# Reading side-chain swaps in a minibinder against an IS110-like transposase domain

The surface this binder covers has two parts: loops that offer backbone groups for hydrogen bonding, and neighbouring helices that display nonpolar side chains among charged ones. It belongs to a transposase IS110-like N-terminal domain-containing protein from Mycobacteriales.

Target sequence: MAWTLGIDVAVRAEHQATLARDGATVWRGRKFWTRPADLERLWADLDLPDPAELTVVVEPTRNAWIVLAEWFRRHGARVAMVPQIR

Starting binder, 89 residues: SRARYRRYRRFVERAIEVLRERRRELRADPDSVPDLLERLAREFGVEAEIDYDPENYNIEVMFAGASPEEQRLENALVLAAWLIVIFPQ

Predicted starting complex, target first:
Amino acid sequence: MAWTLGIDVAVRAEHQATLARDGATVWRGRKFWTRPADLERLWADLDLPDPAELTVVVEPTRNAWIVLAEWFRRHGARVAMVPQIR
Amino acid sequence: SRARYRRYRRFVERAIEVLRERRRELRADPDSVPDLLERLAREFGVEAEIDYDPENYNIEVMFAGASPEEQRLENALVLAAWLIVIFPQ
Repeated sequence: MAWTLGIDVAVRAEHQATLARDGATVWRGRKFWTRPADLERLWADLDLPDPAELTVVVEPTRNAWIVLAEWFRRHGARVAMVPQIR
Repeated sequence: SRARYRRYRRFVERAIEVLRERRRELRADPDSVPDLLERLAREFGVEAEIDYDPENYNIEVMFAGASPEEQRLENALVLAAWLIVIFPQ
């Protein structure tokens, strides 16, 4: 079972996340800020049985992705950086 | 240039030291971080725009005309500020 959390990283606006399970969208459009309370709430709402089955996907642009990558890695998830859409 | 990169690296190294030294006061008032770091940047001749978004608890660092290697310095400072001030370990 493979979970993917795709994050559209924003500047001075809420980020948006899409959760997929085995390639099928579970939900999309989840807004959140980089603040600790929002991250903790997002994590709780994911309610994953095994964090190691989660891959968080971000584009390595702007500064905020660095913080998100570190936060999710500390919670046991994998973080993948993808090149920009071609 | 290599000289510019070394100057910007020295700024970032000093900025991280200052954030650690003052971490308790900055954790109580994160909105004060941009002015502190911009003043320090001026002392080093570094052109930086540093912003804090209190809604997102996000510190953004932008060096004017940053090369890819200077962008890595921006990212290092952003992560350090977050770990020291915003979500301390």

All structures and binding effects here are predicted rather than measured, so they may be mistaken.

Each mutant is made from the current lead, the best design so far, and compared with it. The starting binder is the first lead. Target residues are always identified as the target's; all others belong to the binder.

## Mutant 1

How does N56→S look for binding?

Prediction: Unremarkable, with binding essentially unchanged.

N56, in a loop, rests against target W33 and hydrogen-bonds to the side chain and backbone of target T34. The shorter serine still touches target W33 but bonds to target T34 only backbone to backbone. Meanwhile, N58 gains hydrogen bonds to target V11 and T34, which may compensate. The lead keeps N56.

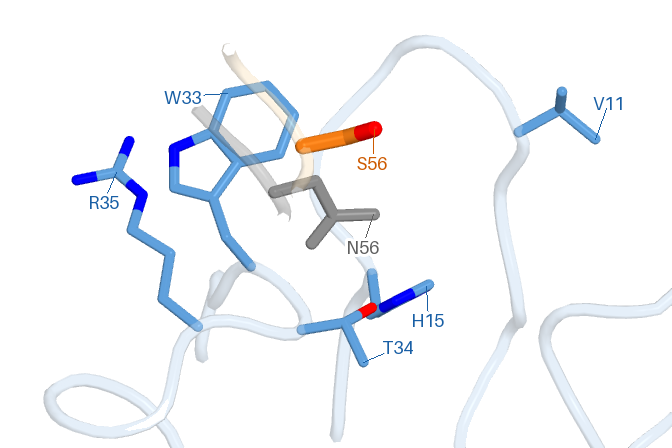
N56→S near target V11, H15, W33, T34 and R35, with the old side chain gray, the new one orange and target residues blue. In every panel, a dashed line is a polar contact in that particular model; the text follows the consensus of the predictions, so the two can differ.

## Mutant 2

Is this binder improved by E74→D?

Prediction: It appears not; binding worsens.

E74, in helix 3, only grazes target N63. Aspartate keeps the charge on a shorter side chain, yet the mutant cannot be placed confidently on the target. So faint a contact does not explain the loss, though aspartate's lower preference for helices might contribute. E74 stays.

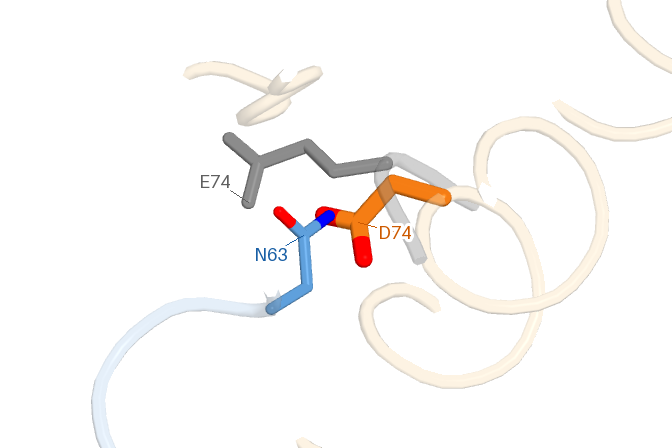
E74→D beside target N63.

## Mutant 3

Does E60→W make this a better binder?

Prediction: No, it's about the same.

E60, in strand 2, forms a salt bridge with target R62. Tryptophan gives that up and lies against target V11 instead. A nonpolar contact seems to replace a charge pair of similar worth, and the current lead stands.

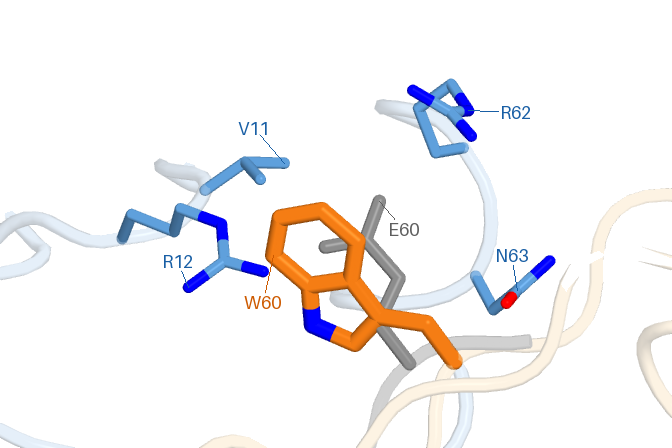
E60→W with target V11, R12, R62 and N63.

## Mutant 4

Suppose you are deciding whether to order L83→M. Does it bind better or worse than the current lead?

Prediction: Neither, it's about the same.

L83, in helix 3, leans on target R74, and methionine does likewise. Either nonpolar side chain can plausibly lie along the arginine's carbon stem. The hydrogen bond from N75 to target N63 disappears without evident cost. The swap is not kept.

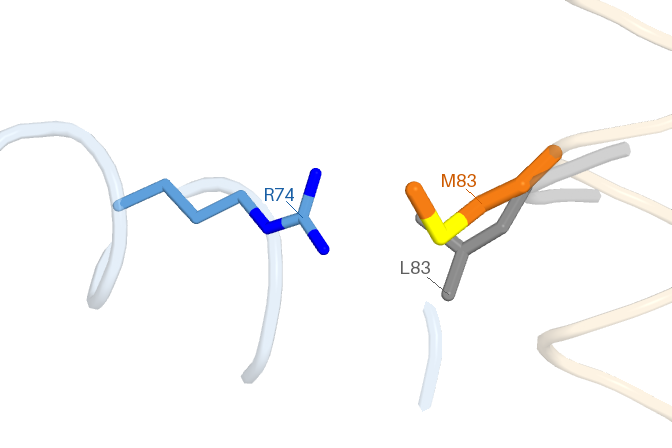
L83→M next to target R74.

## Mutant 5

True or false: L83→S makes the binder weaker?

Prediction: False; its binding barely shifts.

Serine replaces leucine's packing against target R74 with a hydrogen bond to the same residue. Arginine has both a carbon stem and a polar tip, which may be why leucine, methionine and serine serve about equally. The lead retains L83.

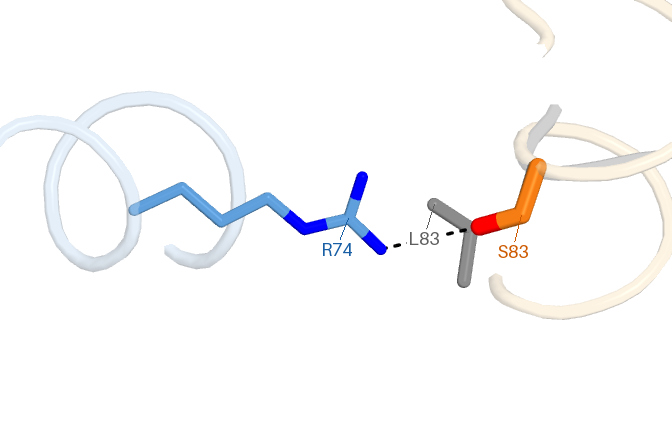
L83→S next to target R74.

## Mutant 6

Is the R22→K mutant worse at binding than the current lead?

Prediction: No, they're comparable.

Position 22 lies in helix 1, where neither arginine nor lysine makes lasting contact with the target. Exchanging one positive side chain for another probably leaves the interface undisturbed. R22 remains.

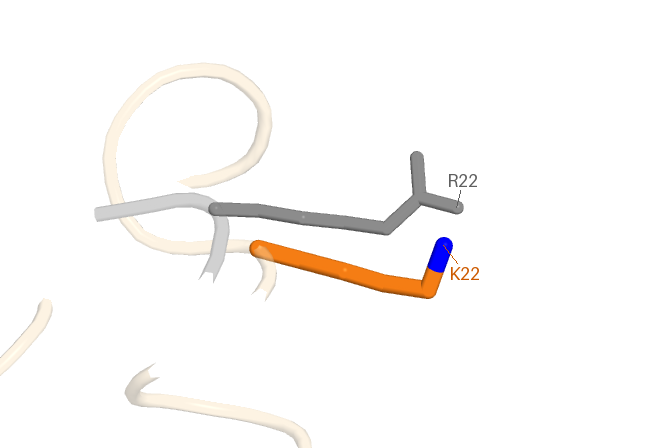
R22→K, with no target residue near enough to draw.

## Mutant 7

How does L79→F look for binding?

Prediction: Poor; binding deteriorates.

L79, in helix 3, sits against E70 on a target helix. With phenylalanine, no reliable bound arrangement emerges, so there are no new contacts to inspect. The larger, rigid ring may fit badly between the two helices. Leucine stays.

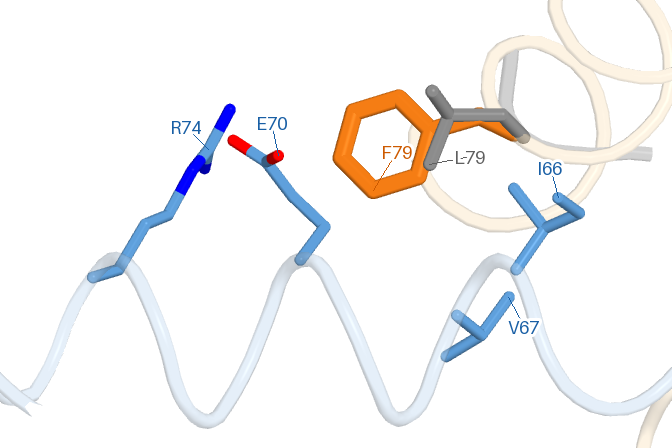
L79→F facing target I66, V67, E70 and R74.

## Mutant 8

Is this binder improved by F87→Y?

Prediction: It appears so.

F87, in the loop after helix 3, touches target P36 and W71. Tyrosine retains the contact with target W71 and shows no new one, so the contacts do not account for the gain. Its hydroxyl may suit a partly exposed site while its ring preserves aromatic packing. This mutant becomes the current lead.

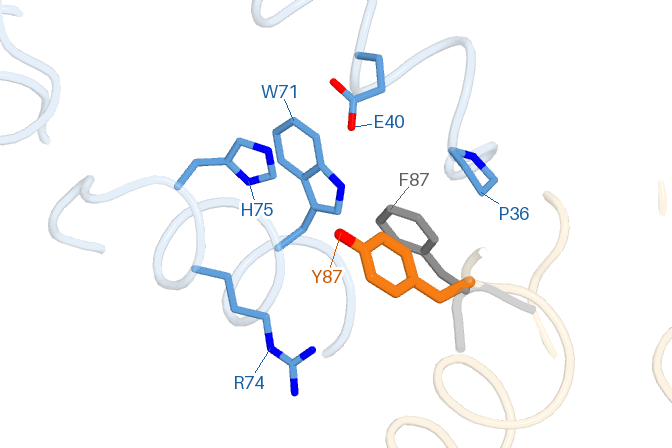
F87→Y among target P36, E40, W71, R74 and H75.

## Mutant 9

Does V78→A make this a better binder?

Prediction: No, there is little difference.

V78, in helix 3, meets target N63, and the smaller alanine still reaches it. Next door, L79 picks up a contact with target V67. Valine's extra bulk seems dispensable, but removing it brings no advantage, so the lead keeps V78.

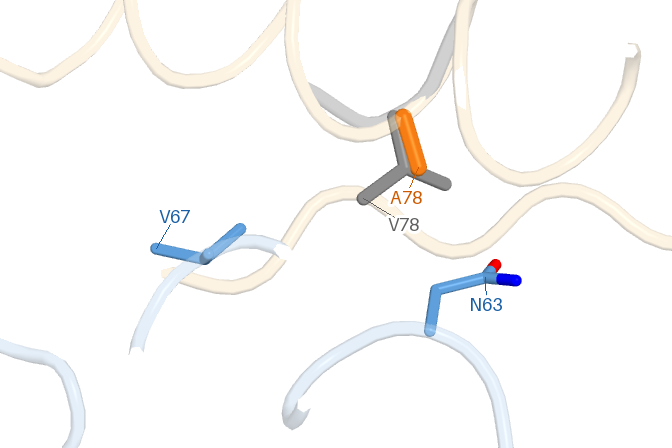
V78→A near target N63 and V67.

## Mutant 10

You are considering an order for Y57→Q. Does it bind better or worse than the current lead?

Prediction: Better; binding improves.

Y57, in strand 2, lies against target R35, whereas glutamine touches both R35 and P36 of the target. Target R35 also gains a salt bridge with E55 and a backbone hydrogen bond with N56, although N56 loses its bond to target H15 and W82 its contact with target L39. A slimmer, flexible side chain may let this stretch settle closer to the target loop. Q57 joins Y87 in the lead.

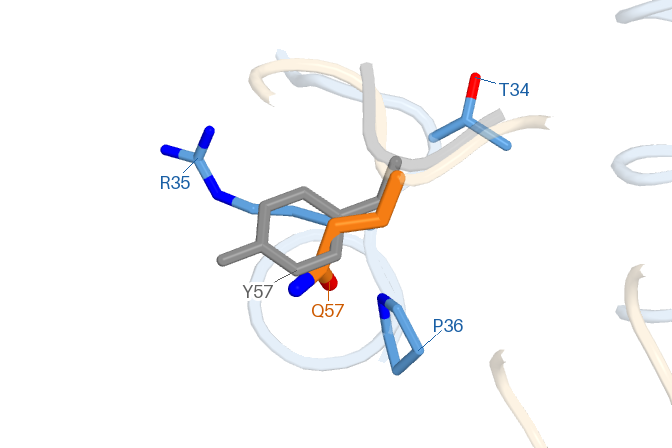
Y57→Q alongside target T34, R35 and P36.

## Mutant 11

True or false: N56→Y makes the binder weaker?

Prediction: True, it becomes far weaker.

Tyrosine keeps the contact with target W33 and the backbone bond to target R35, and reaches target R12 with packing and a hydrogen bond. However, asparagine's hydrogen bonds to target T34 vanish, and E55 loses its packing against target W33 and its salt bridge to target R35. The ring probably disrupts a close polar fit that the small serine could partly preserve. The swap is dropped.

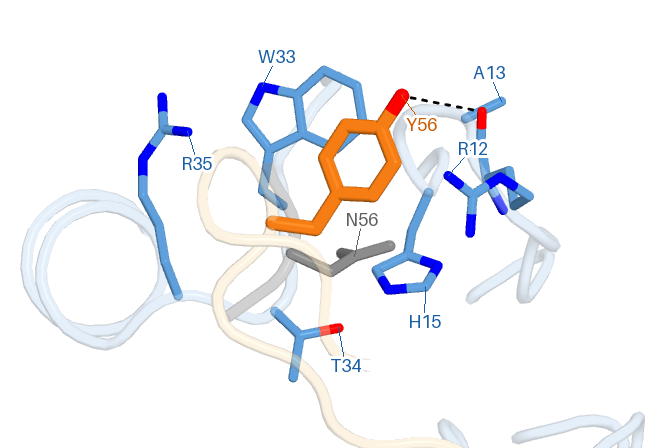
N56→Y with target R12, A13, H15, W33, T34 and R35.

## Mutant 12

Is the I59→Y mutant worse at binding than the current lead?

Prediction: No, it's better.

I59, in strand 2, has no persistent target contact, and tyrosine only brushes target N63. Elsewhere, N58 now meets target T34 and L79 meets target V67, while the salt bridge from E55 to target R35 is lost. Tyrosine's own contact explains little; it may act indirectly, by changing how the strand and helix sit. Y59 is carried forward.

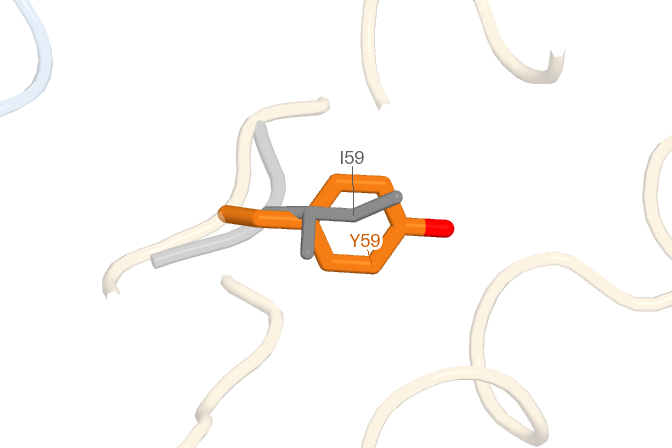
I59→Y, with no target residue close enough to be shown.

## Mutant 13

How does N56→Q look for binding?

Prediction: Promising; binding improves.

Glutamine preserves asparagine's packing against target W33 and T34 and the hydrogen bonds to target T34 and R35. It adds bonds to target H15 and the backbone of target A13, and Y87 gains one to target W71. The extra carbon seems to carry the amide to partners that serine cannot reach, without the bulk of tyrosine. Q56 enters the current lead.

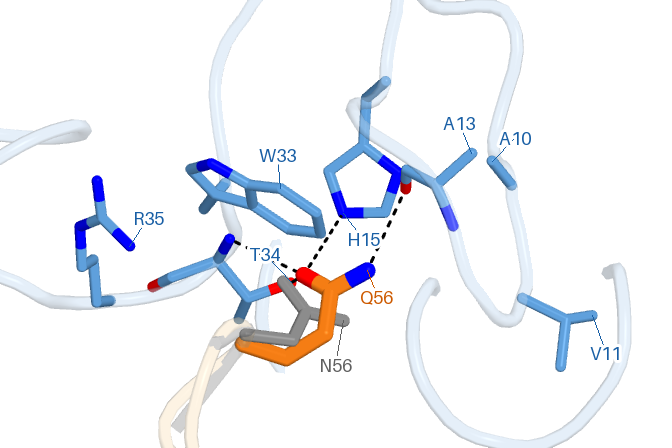
N56→Q among target A13, H15, W33, T34 and R35.

## Mutant 14

Is this binder improved by N58→F?

Prediction: It appears not; binding worsens sharply.

N58, in strand 2, touches target T34. Phenylalanine keeps that contact and extends to target N63, A64 and V67. Yet Q56 loses hydrogen bonds to the backbone of target A13 and T34, and L79 parts from target V67. The ring may wedge into the interface, gaining contacts at the expense of more useful ones. N58 stays.

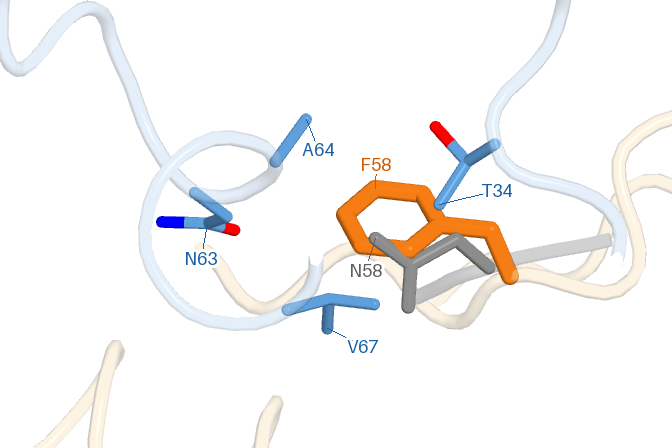
N58→F with target T34, N63, A64 and V67.

## Mutant 15

Does I86→Q make this a better binder?

Prediction: No, a far worse one.

I86, at the end of helix 3, covers target P36, which glutamine hardly reaches. P88 gains a contact with that proline, but Q57 loses its own, L79 leaves target V67, and Y87 loses its hydrogen bond to target W71. The proline ring likely needs a nonpolar partner here, since it offers little to an amide. The lead keeps I86.

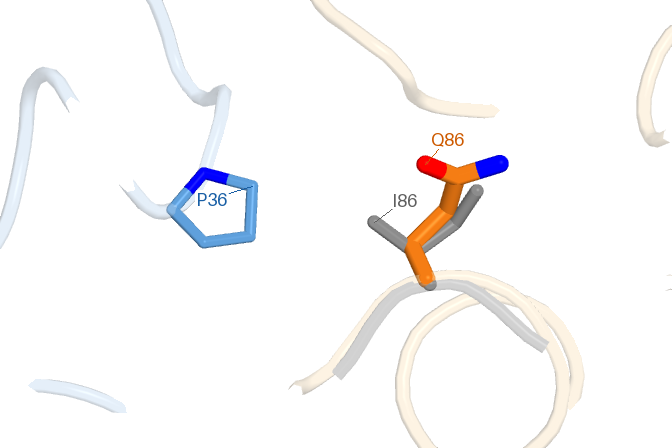
I86→Q beside target P36.

## Mutant 16

If you order Q57→F, should you expect better or worse binding than from the current lead?

Prediction: Worse; binding drops steeply.

Glutamine spans target R35 and P36, but phenylalanine touches only the arginine. W82 and Y87 also lose target P36, although P88 gains it, and L79 loses target V67. Both tyrosine and phenylalanine trail glutamine here, suggesting that an aromatic ring hinders the fit around the target proline. Q57 is retained.

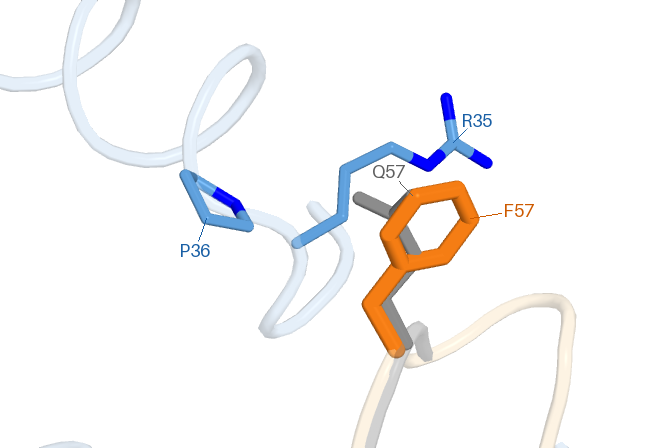
Q57→F near target R35 and P36.

## Mutant 17

True or false: W82→R makes the binder weaker?

Prediction: True, it becomes weaker.

From helix 3, W82 spreads over a nonpolar patch formed by target P36, L39, V67 and W71. Arginine still touches target P36 and V67 and hydrogen-bonds to the backbone of target T34, but misses target L39 and W71. Nearby L79, L83 and Y87 also lose contacts. A narrow, charged side chain seems a poor substitute for the broad indole ring, and W82 stays.

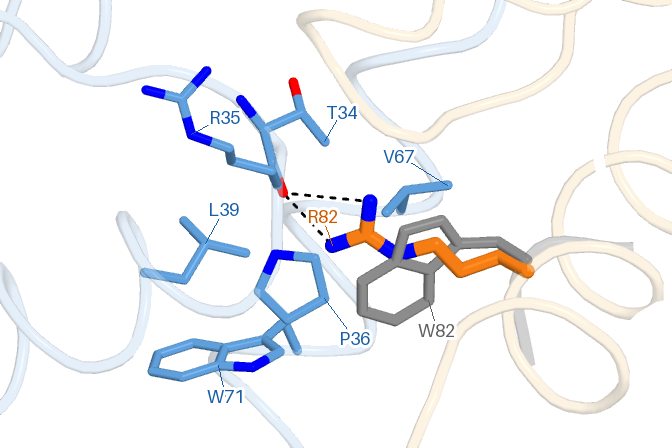
W82→R with target T34, P36, L39, V67 and W71.

## Mutant 18

Is the E55→I mutant worse at binding than the current lead?

Prediction: Yes, worse.

E55, in the loop before strand 2, rests on target W33 and makes a backbone hydrogen bond to target R35. Isoleucine keeps only the packing, and L79 and Y87 lose contacts further away. Because the lost bond involves the backbone, the branched side chain may be altering the loop's shape; removing a negative charge near the target arginine could also matter. The swap is set aside.

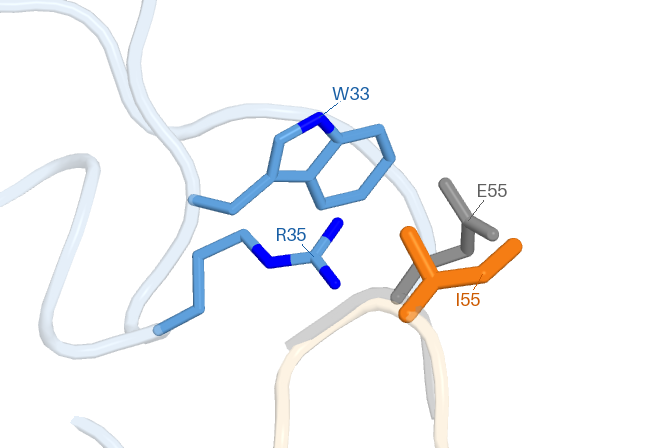
E55→I beside target W33 and R35.

## The final design

The best design carries N56→Q + Y57→Q + I59→Y + F87→Y and is predicted to bind far better than the starting binder, with a confidently modelled interface.

Final sequence: SRARYRRYRRFVERAIEVLRERRRELRADPDSVPDLLERLAREFGVEAEIDYDPEQQNYEVMFAGASPEEQRLENALVLAAWLIVIYPQ

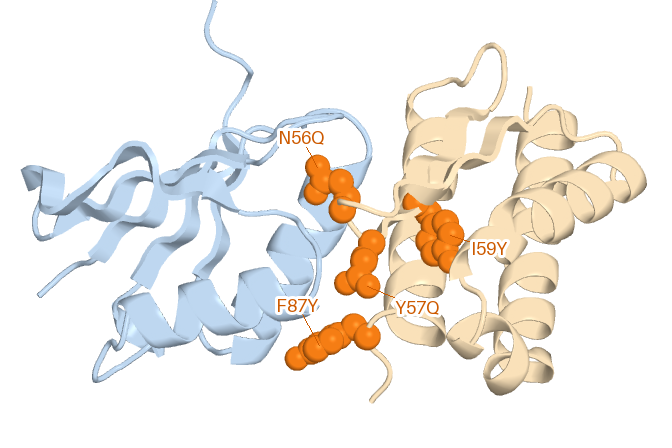
The whole final complex, with the target pale blue, the binder pale orange and the side chains that differ from the start as orange spheres.

## What this target wants from a binder

Along the target's loops, the predictions favor slender polar side chains. Glutamine at binder position 56 hydrogen-bonds to target A13, H15, T34 and R35, and glutamine at 57 lies across target R35 and P36. Glutamate at 55 and asparagine at 58 are worth keeping on either side. Tyrosine is preferred to isoleucine at 59, for reasons the contacts leave open.

Against the target's helices, the predictions favor nonpolar side chains of matching shape: leucine at 79 for target I66, V67 and E70, tryptophan at 82 for target P36, L39, V67 and W71, isoleucine at 86 for target P36, and tyrosine at 87 for target P36 and W71. Binder V61 and N75 hydrogen-bond to target N63, though no swap tests them. Positions 22, 60, 78 and 83 tolerate the swaps tried.

The largest predicted penalties come from placing an aromatic ring at binder position 56, 57 or 58, or glutamine at 86. The predictions also argue against isoleucine at 55, aspartate at 74, phenylalanine at 79 and arginine at 82. They favor a binder that keeps the hydrogen bonds around target T34 intact while covering target P36 and the nonpolar patch beside it.